A tyrosine sits midway along one helix of SdaR, the sugar diacid utilization regulator from Enterobacterales, offering a broad aromatic ring among mostly polar and charged neighbors. That helix and its surroundings are the target for the 89-residue minibinder varied here. All structures and outcomes below are computed predictions, and none comes from a binding measurement.

The target sequence is: MIEVGSKVQPQRQIYYFREMAMLCLFRVLEDSYMVNFFINNVRQLLEHDSGEVLLDTLSSFIANNAEPGKTSLLLGIHRNTLTYRLQQIKKHIQLDPMVFTDLTQLAVSVHCYRRLNPRQSEWIDSLS

The starting binder is: NEEDELSEEDEKLVFAMLEKGNKRWREIIEENGGNPDKDEKYWDHPDFPDYVFEALKEGDREEYLRLLKKMEKETGNLYAKAMIELLEQ

Predicted starting complex, target first:
Amino acid sequence: MIEVGSKVQPQRQIYYFREMAMLCLFRVLEDSYMVNFFINNVRQLLEHDSGEVLLDTLSSFIANNAEPGKTSLLLGIHRNTLTYRLQQIKKHIQLDPMVFTDLTQLAVSVHCYRRLNPRQSEWIDSLS
Amino acid sequence: NEEDELSEEDEKLVFAMLEKGNKRWREIIEENGGNPDKDEKYWDHPDFPDYVFEALKEGDREEYLRLLKKMEKETGNLYAKAMIELLEQ
């Protein structure tokens, strides 16, 4: 039984149906040892000297529907820099953010990693 | 991966150069009275020319600089201006 979306208002129910499938997938994945394969993608990325910057870039790219123009604007970087960072991600972990199926795997990886390894500053701020 | 021949040390230098270039690019916009976070006119076309990017990937500093100078001269591109300043010190 899936227990997602129980508190949504009726007018928002259509949007939450789309999201419920993904939330259920992430929940099942987090409860299995297989989550380590996805988290390992992020751990490999973080081994790069600029890994935190690359992870933030990847996270923003995913959150902005893989739109380079929107992503570069929101990150405050030039499009040339974004393209180079995405290529560094591809080179380091062998998954191309510009290829849909690879980006799907990366999106799951980032989601699982972020849920299991929340950023220190966000945790501290939430306690206040 | 055999086509990308930069050493790991050179890739670190390129990464650092691009970070400094972003900072200088934003400073030039502000010096001109603009706001790099609001004014879309300062953001480059989404399809930045591939041949410029290929020169960077291959570590061809002279070609990269030549292409940046051509772009600045022809369009007044502020990102090209910033990168030229960095590359020429």

The binder's first helix lays V14, F15 and L18 against that tyrosine, the target's Y84, while a binder loop reaches the target's L73 and N80. Each mutant is made from, and compared with, the best design so far, called the baseline.

What does E11I do to a first-helix glutamate that forms a salt bridge with the target's K91? The mutant ranks worse, and the baseline stays. It cannot be placed reliably on the target, so the cause is uncertain, though a hydrophobic side chain may be ill suited to this polar spot.

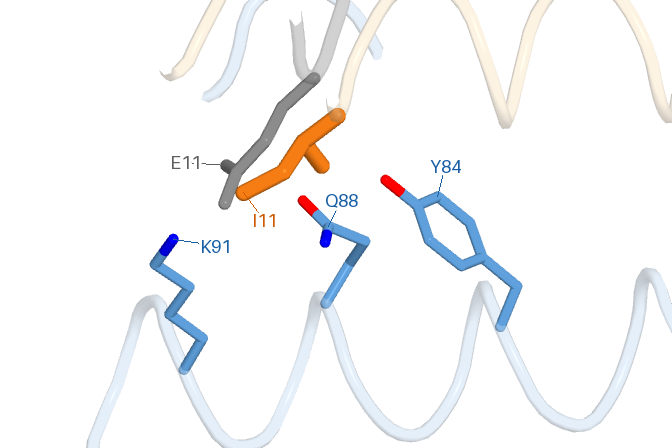
E11I is overlaid on the earlier pose, with the old side chain gray, the new one orange, and target residues Y84, Q88 and K91 blue. The close-ups each come from a single predicted structure, whose polar contacts are dashed; the discussion ignores those that don't recur across predictions.

How do E11S, E19D and W43Y fare together? The two glutamates pair with the target's K91 and R85, respectively, and the loop tryptophan lies against its S72, L73, G76 and I77. This mutant is a far better predicted binder and becomes the baseline. S11 only grazes the target, and D19 keeps the salt bridge. Y43 rests on the target's G69, S72 and L73, with a hydrogen bond from its backbone to R79, while the binder's L56 reaches Y84. The smaller ring may seat the loop better, but no single replacement can take the credit.

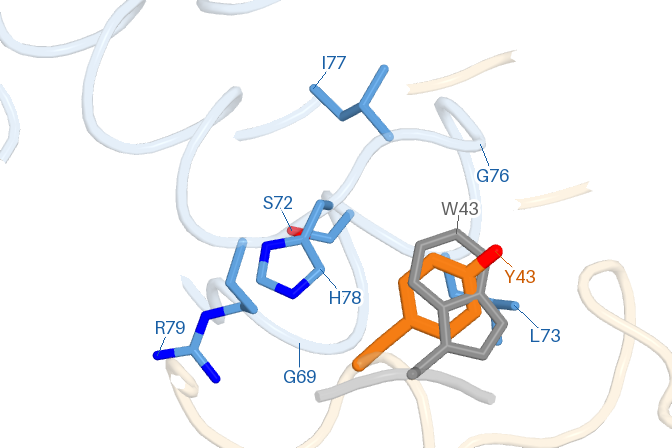
W43Y is shown with target residues including G69, S72, L73 and R79.

What about N22D, at a first-helix asparagine that touches the target's I77 and hydrogen bonds to the backbone of H78? The calculation favors it, and it is carried forward. D22 keeps both interactions, packs against the target's H78 and T81, and hydrogen bonds to T81, although the binder's W25 loses touch with I77. A likely reason is that a carboxylate suits the start of a target helix, where backbone NH groups and a threonine hydroxyl can donate hydrogen bonds.

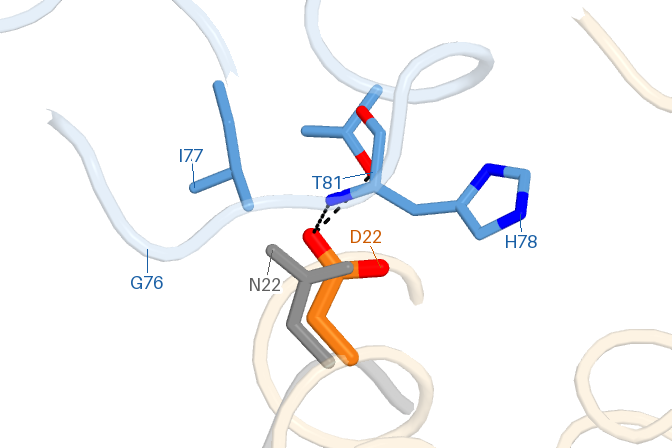
N22D sits beside target residues G76, I77, H78 and T81.

Where do S11E, K12G and F48I leave the design? S11 has no lasting contact, K12 forms a salt bridge with the target's D49, and loop residue F48 meets its N80 through packing and a backbone hydrogen bond. The mutant ranks higher, and all three replacements join the baseline. E11 regains the bridge to K91, G12 makes no stable contact, and I48 still touches N80 without the hydrogen bond. The binder's K57 also gains a hydrogen bond to the target's Q87. These gains may outweigh the losses, but their shares cannot be separated.

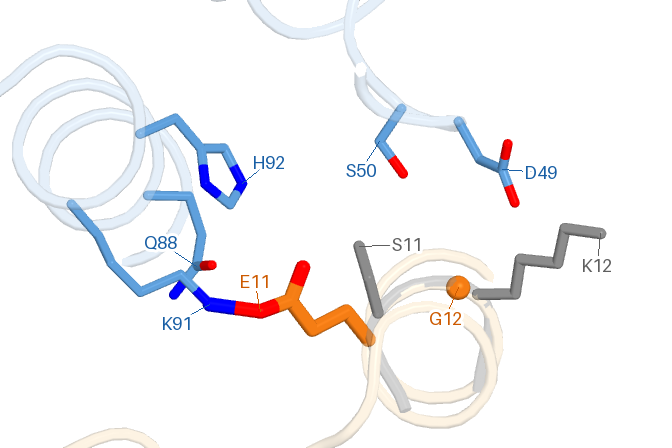
S11E and K12G appear with target residues D49, S50, Q88, K91 and H92.

What happens with L18E, where the leucine leans on the target's Y84? It is expected to reduce affinity sharply, so L18 stays. E18 still touches Y84 and adds T81, but the binder's D22 loses its packing against H78, and its F53 parts from Q87. Burying a charge beside an aromatic ring, close to the already negative D22, is probably costly.

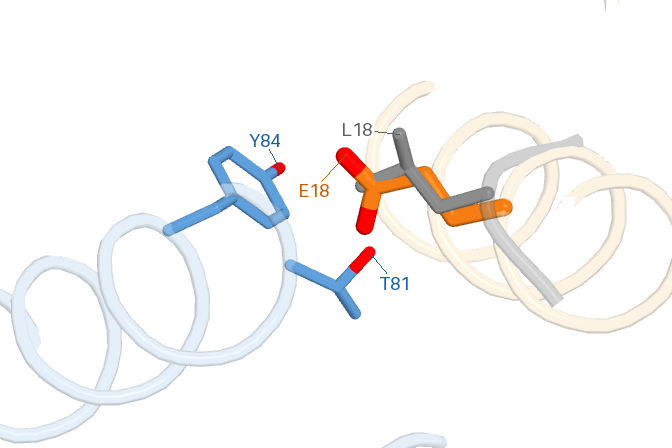
L18E faces target residues T81 and Y84.

Does D4Q matter, at a loop aspartate that just brushes the target's K91? The ranking is essentially unchanged, and the baseline is kept. Q4 finds no consistent partner, suggesting that this position lies outside the working interface.

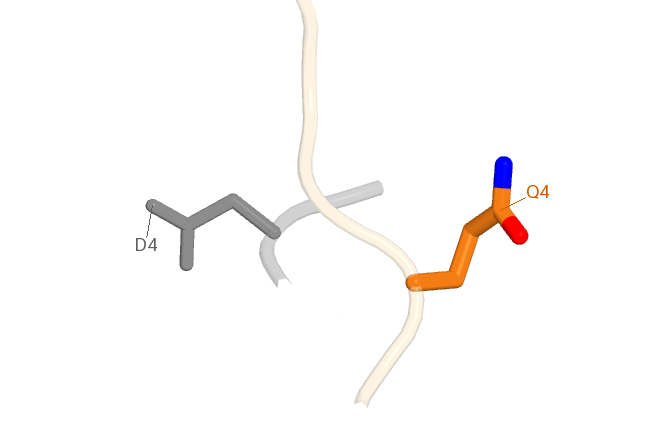
D4Q is shown with the old binder overlaid on the new pose and no target residue near enough to draw.

How does E11R fare, reversing the charge that pairs with the target's K91? It ranks about level with the baseline and is not adopted. R11 only skims the target's Y84 and Q88, and the binder's E8 and K57 each give up an interaction. The salt bridge therefore seems dispensable, and its loss alone is unlikely to explain the earlier isoleucine result.

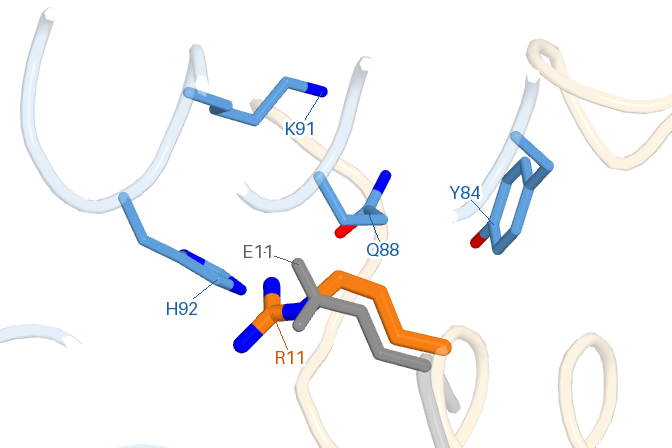
E11R is drawn near target residues Y84, Q88, K91 and H92.

What follows from E8Y? This first-helix glutamate touches the target's D49 and hydrogen bonds to its backbone, despite their like charges. The mutant is a far poorer predicted binder and is set aside. No dependable pose emerges, so contacts cannot explain the result, though the bulky ring may be unable to reproduce that hydrogen bond.

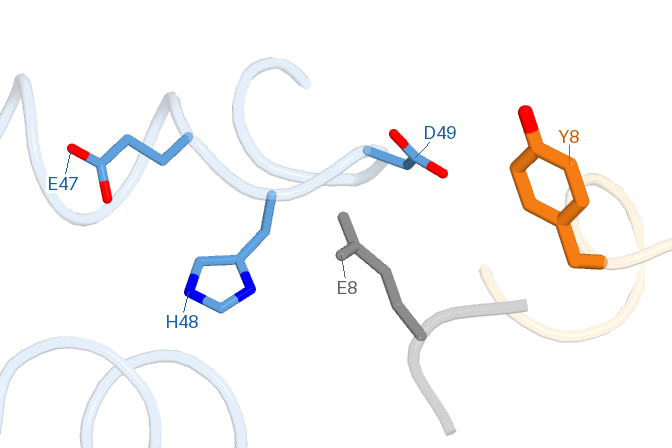
E8Y is overlaid on the earlier pose beside target residues E47, H48 and D49.

What is the joint effect of D22N, W25Q and D47Y? All three old residues meet the target's H78: D22 bonds to its backbone and to T81, W25 lies against it, and loop residue D47 hydrogen bonds to it. The calculation strongly disfavors the mutant, leaving the baseline in place. Its placement is too uncertain to read contacts from. Asparagine has already ranked below aspartate at position 22, and changing the other partners of H78 may compound the damage.

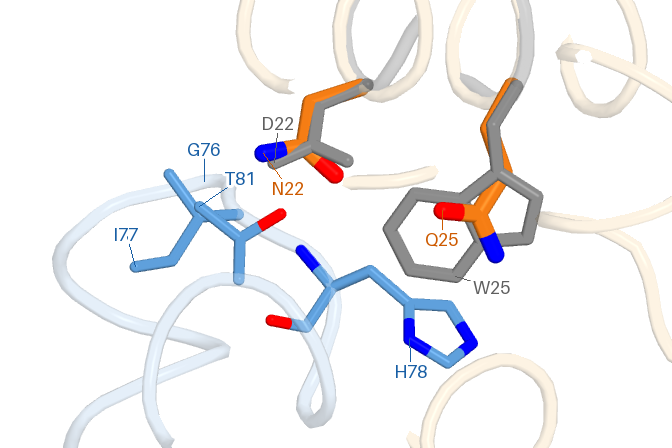
D22N and W25Q are overlaid on the earlier pose near target residues G76, I77, H78 and T81.

And E8D with Y43W and F53V? E8 contacts the target's D49, Y43 covers its G69, S72 and L73, and F53, on the binder's second helix, spans its T83, Y84 and Q87. This mutant ranks far lower and is dropped. D8 turns to the target's H48, W43 keeps only L73 and the backbone bond to R79, and V53 scarcely reaches N80. The binder's E11 also trades K91 for Q88 and H92. Thinner packing at positions 43 and 53 is a plausible cause, although neither is tested alone here.

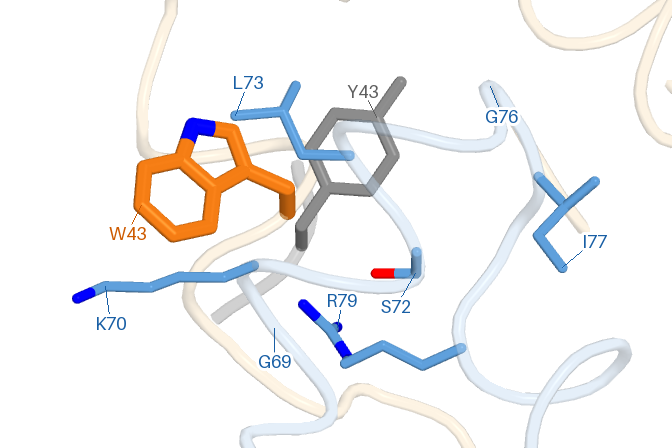
Y43W is shown among target residues including G69, S72, L73 and R79.

How does L18V compare, with a shorter side chain in place of the leucine on the target's Y84? It ranks worse, and leucine is retained. V18 touches both T81 and Y84, and nearby contacts shuffle: the binder's F15 exchanges the target's Q88 for V53, while D22 stops packing against H78. Hydrophobic character alone seems insufficient, perhaps because valine's branch near the backbone changes how the helix sits.

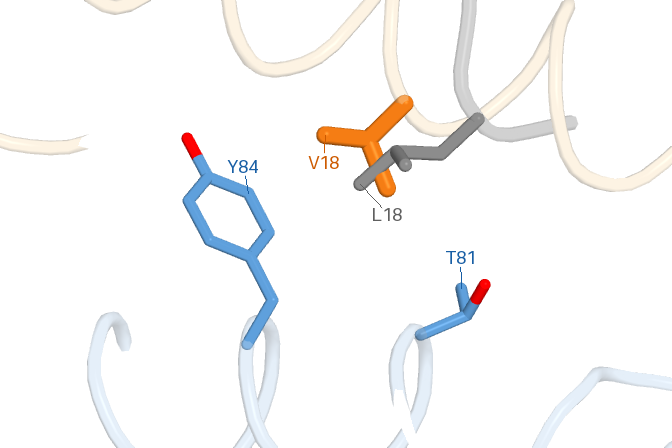
L18V lies next to target residues T81 and Y84.

What comes of L6Y, R26A and E40N? Loop residues L6 and E40 lightly touch the target's Y84 and L73, respectively, and R26 on the first helix rests against its G76. Predicted binding is much poorer, so none is kept. Y6 and A26 have no regular contacts, N40 remains marginal, and the binder's E11 moves from K91 to Q88 and H92. These modest changes do not readily explain so large a drop.

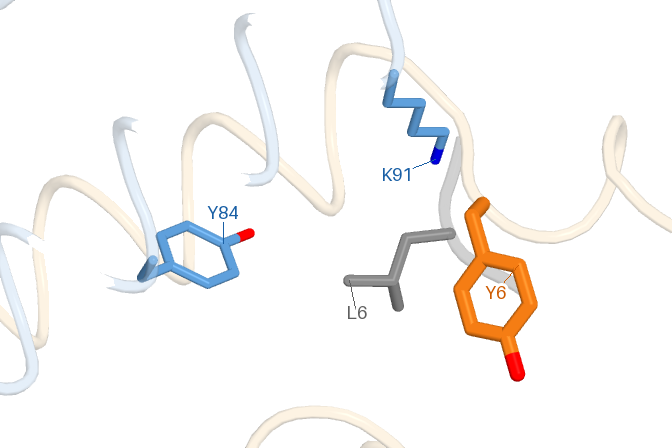
L6Y appears with target residues Y84 and K91.

Where does a mutant with E8D, F15E and P46F land? E8 meets the target's D49, F15 nestles among its S50, L54, Y84, R85 and Q88, and loop residue P46 touches its R79. It ranks lower, and the baseline holds. D8 keeps D49 and adds H48, E15 forms a salt bridge with R85, and F46 has no stable contact. The new charge pair probably fails to repay the lost aromatic packing, though the other replacements may contribute.

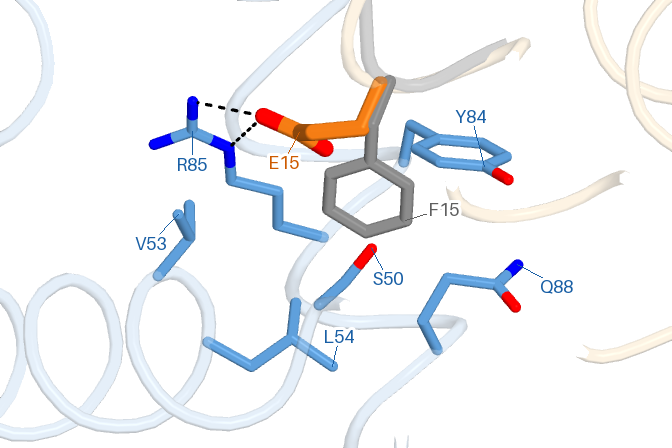
F15E is surrounded by target residues S50, V53, L54, Y84, R85 and Q88.

What does Y43T do on its own? The tyrosine lies across the target's G69, S72 and L73, and its backbone bonds to R79. The replacement is expected to reduce affinity greatly and is not carried forward. T43 retains only the L73 contact. Threonine also has a hydroxyl, so the ring's reach and shape appear to be what counts.

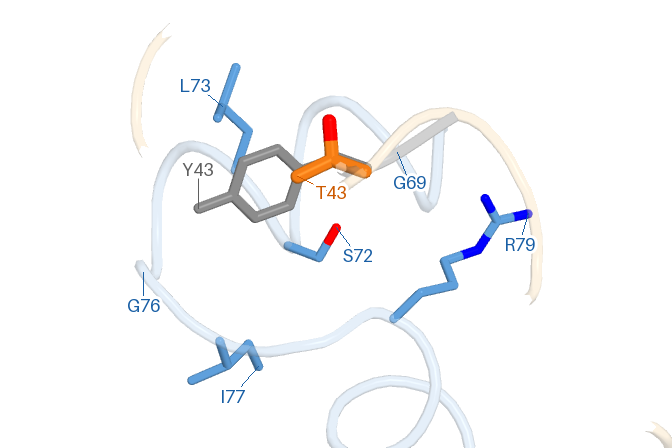
Y43T is drawn with target residues including G69, S72, L73 and R79.

How about L6I, F15S and W25N? L6 grazes the target's Y84, F15 fills the space between its L54 and Y84, and W25 leans on its H78. The mutant ranks far worse and is discarded. I6 merely brushes K91, S15 hardly reaches Y84, and N25 loses steady contact, while the binder's D22 no longer packs against H78. Removing two aromatic side chains probably strips away too much contact surface.

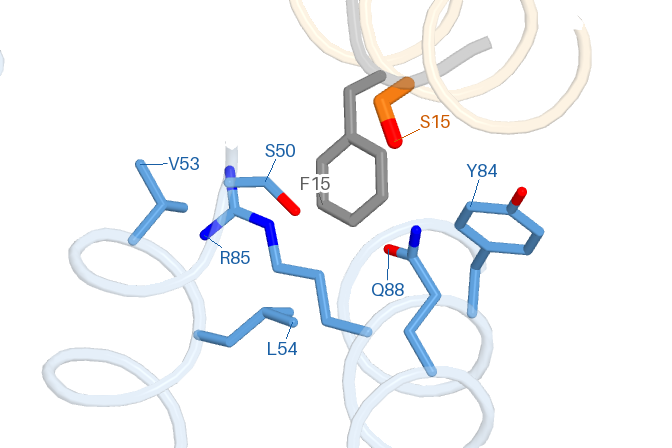
F15S is shown amid target residues S50, V53, L54, Y84, R85 and Q88.

What do L18I, K38M and I48V add up to? L18 sits on the target's Y84, loop residue K38 skims its L73, and I48 touches its N80. The calculation disfavors the combination, so the baseline is unchanged. I18 adds T81, M38 has no lasting contact, and V48 keeps N80 and gains a backbone hydrogen bond to it. The binder's D22, however, loses both its packing and its hydrogen bond with H78. The resemblance to L18V suggests that branching near the backbone at position 18 may be partly responsible.

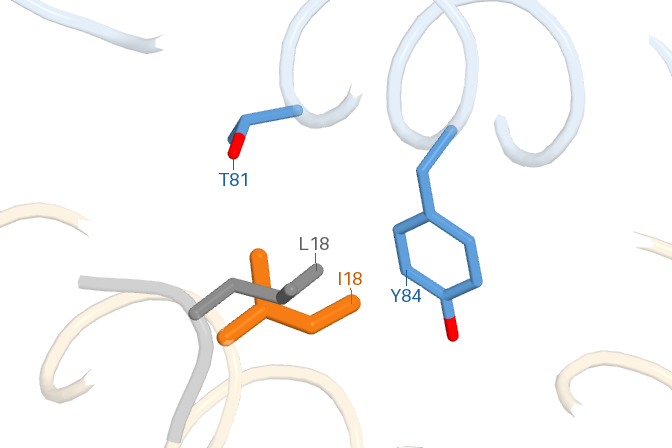
L18I is seen against target residues T81 and Y84.

What if L18I comes with D22G and W25Y? Here the old residues contact the target's Y84, its I77, H78 and T81, and its H78 again, respectively. The result is a far poorer predicted binder, which is not kept. There is no trustworthy pose to inspect, but glycine cannot supply aspartate's side-chain hydrogen bonds and may also loosen the helix.

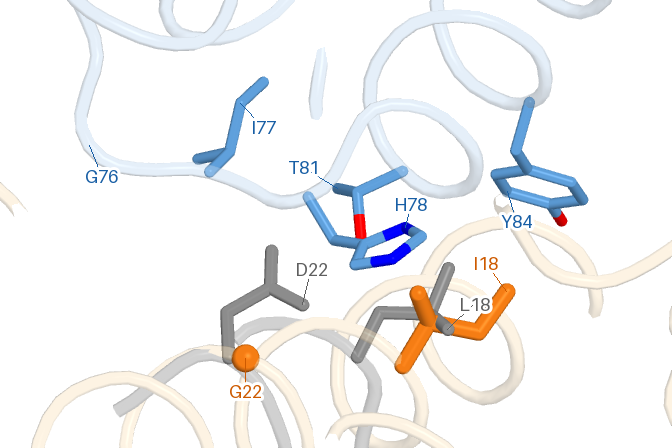
D22G and L18I are overlaid on the earlier pose near target residues I77, H78, T81 and Y84.

The best design of the series carries K12G, E19D, N22D, W43Y and F48I, with position 11 back at glutamate. It ranks far better than the start, and its interface is predicted with confidence.

Its sequence is: NEEDELSEEDEGLVFAMLDKGDKRWREIIEENGGNPDKDEKYYDHPDIPDYVFEALKEGDREEYLRLLKKMEKETGNLYAKAMIELLEQ

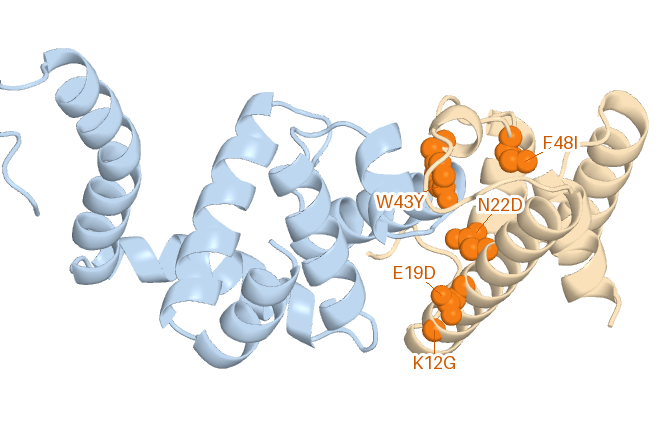
The final complex shows the target in pale blue and the binder in pale orange, with side chains that differ from the start as orange spheres.

Against this target, the predictions favor well-fitted hydrophobic packing around its Y84, supplied by the binder's V14, F15, L18 and F53. The clearest evidence is at position 18, where leucine outranks both valine and glutamate. Support for the phenylalanines comes only from combined replacements.

Near the target's H78 and T81, the predictions favor aspartate at binder position 22, accompanied in the best design by W25 and D47. At binder position 43 they favor tyrosine, whose ring covers the target's G69, S72 and L73 while its backbone bonds to R79. Glutamate is preferred to tyrosine at position 8, whereas position 4 tolerates glutamine and position 11 accepts either charge, though not isoleucine.

The changes to avoid, by these calculations, are a charge or a branch close to the backbone at position 18, small or polar substitutes for the binder's interface rings, and the loss of the carboxylate that bonds to the target's H78 and T81.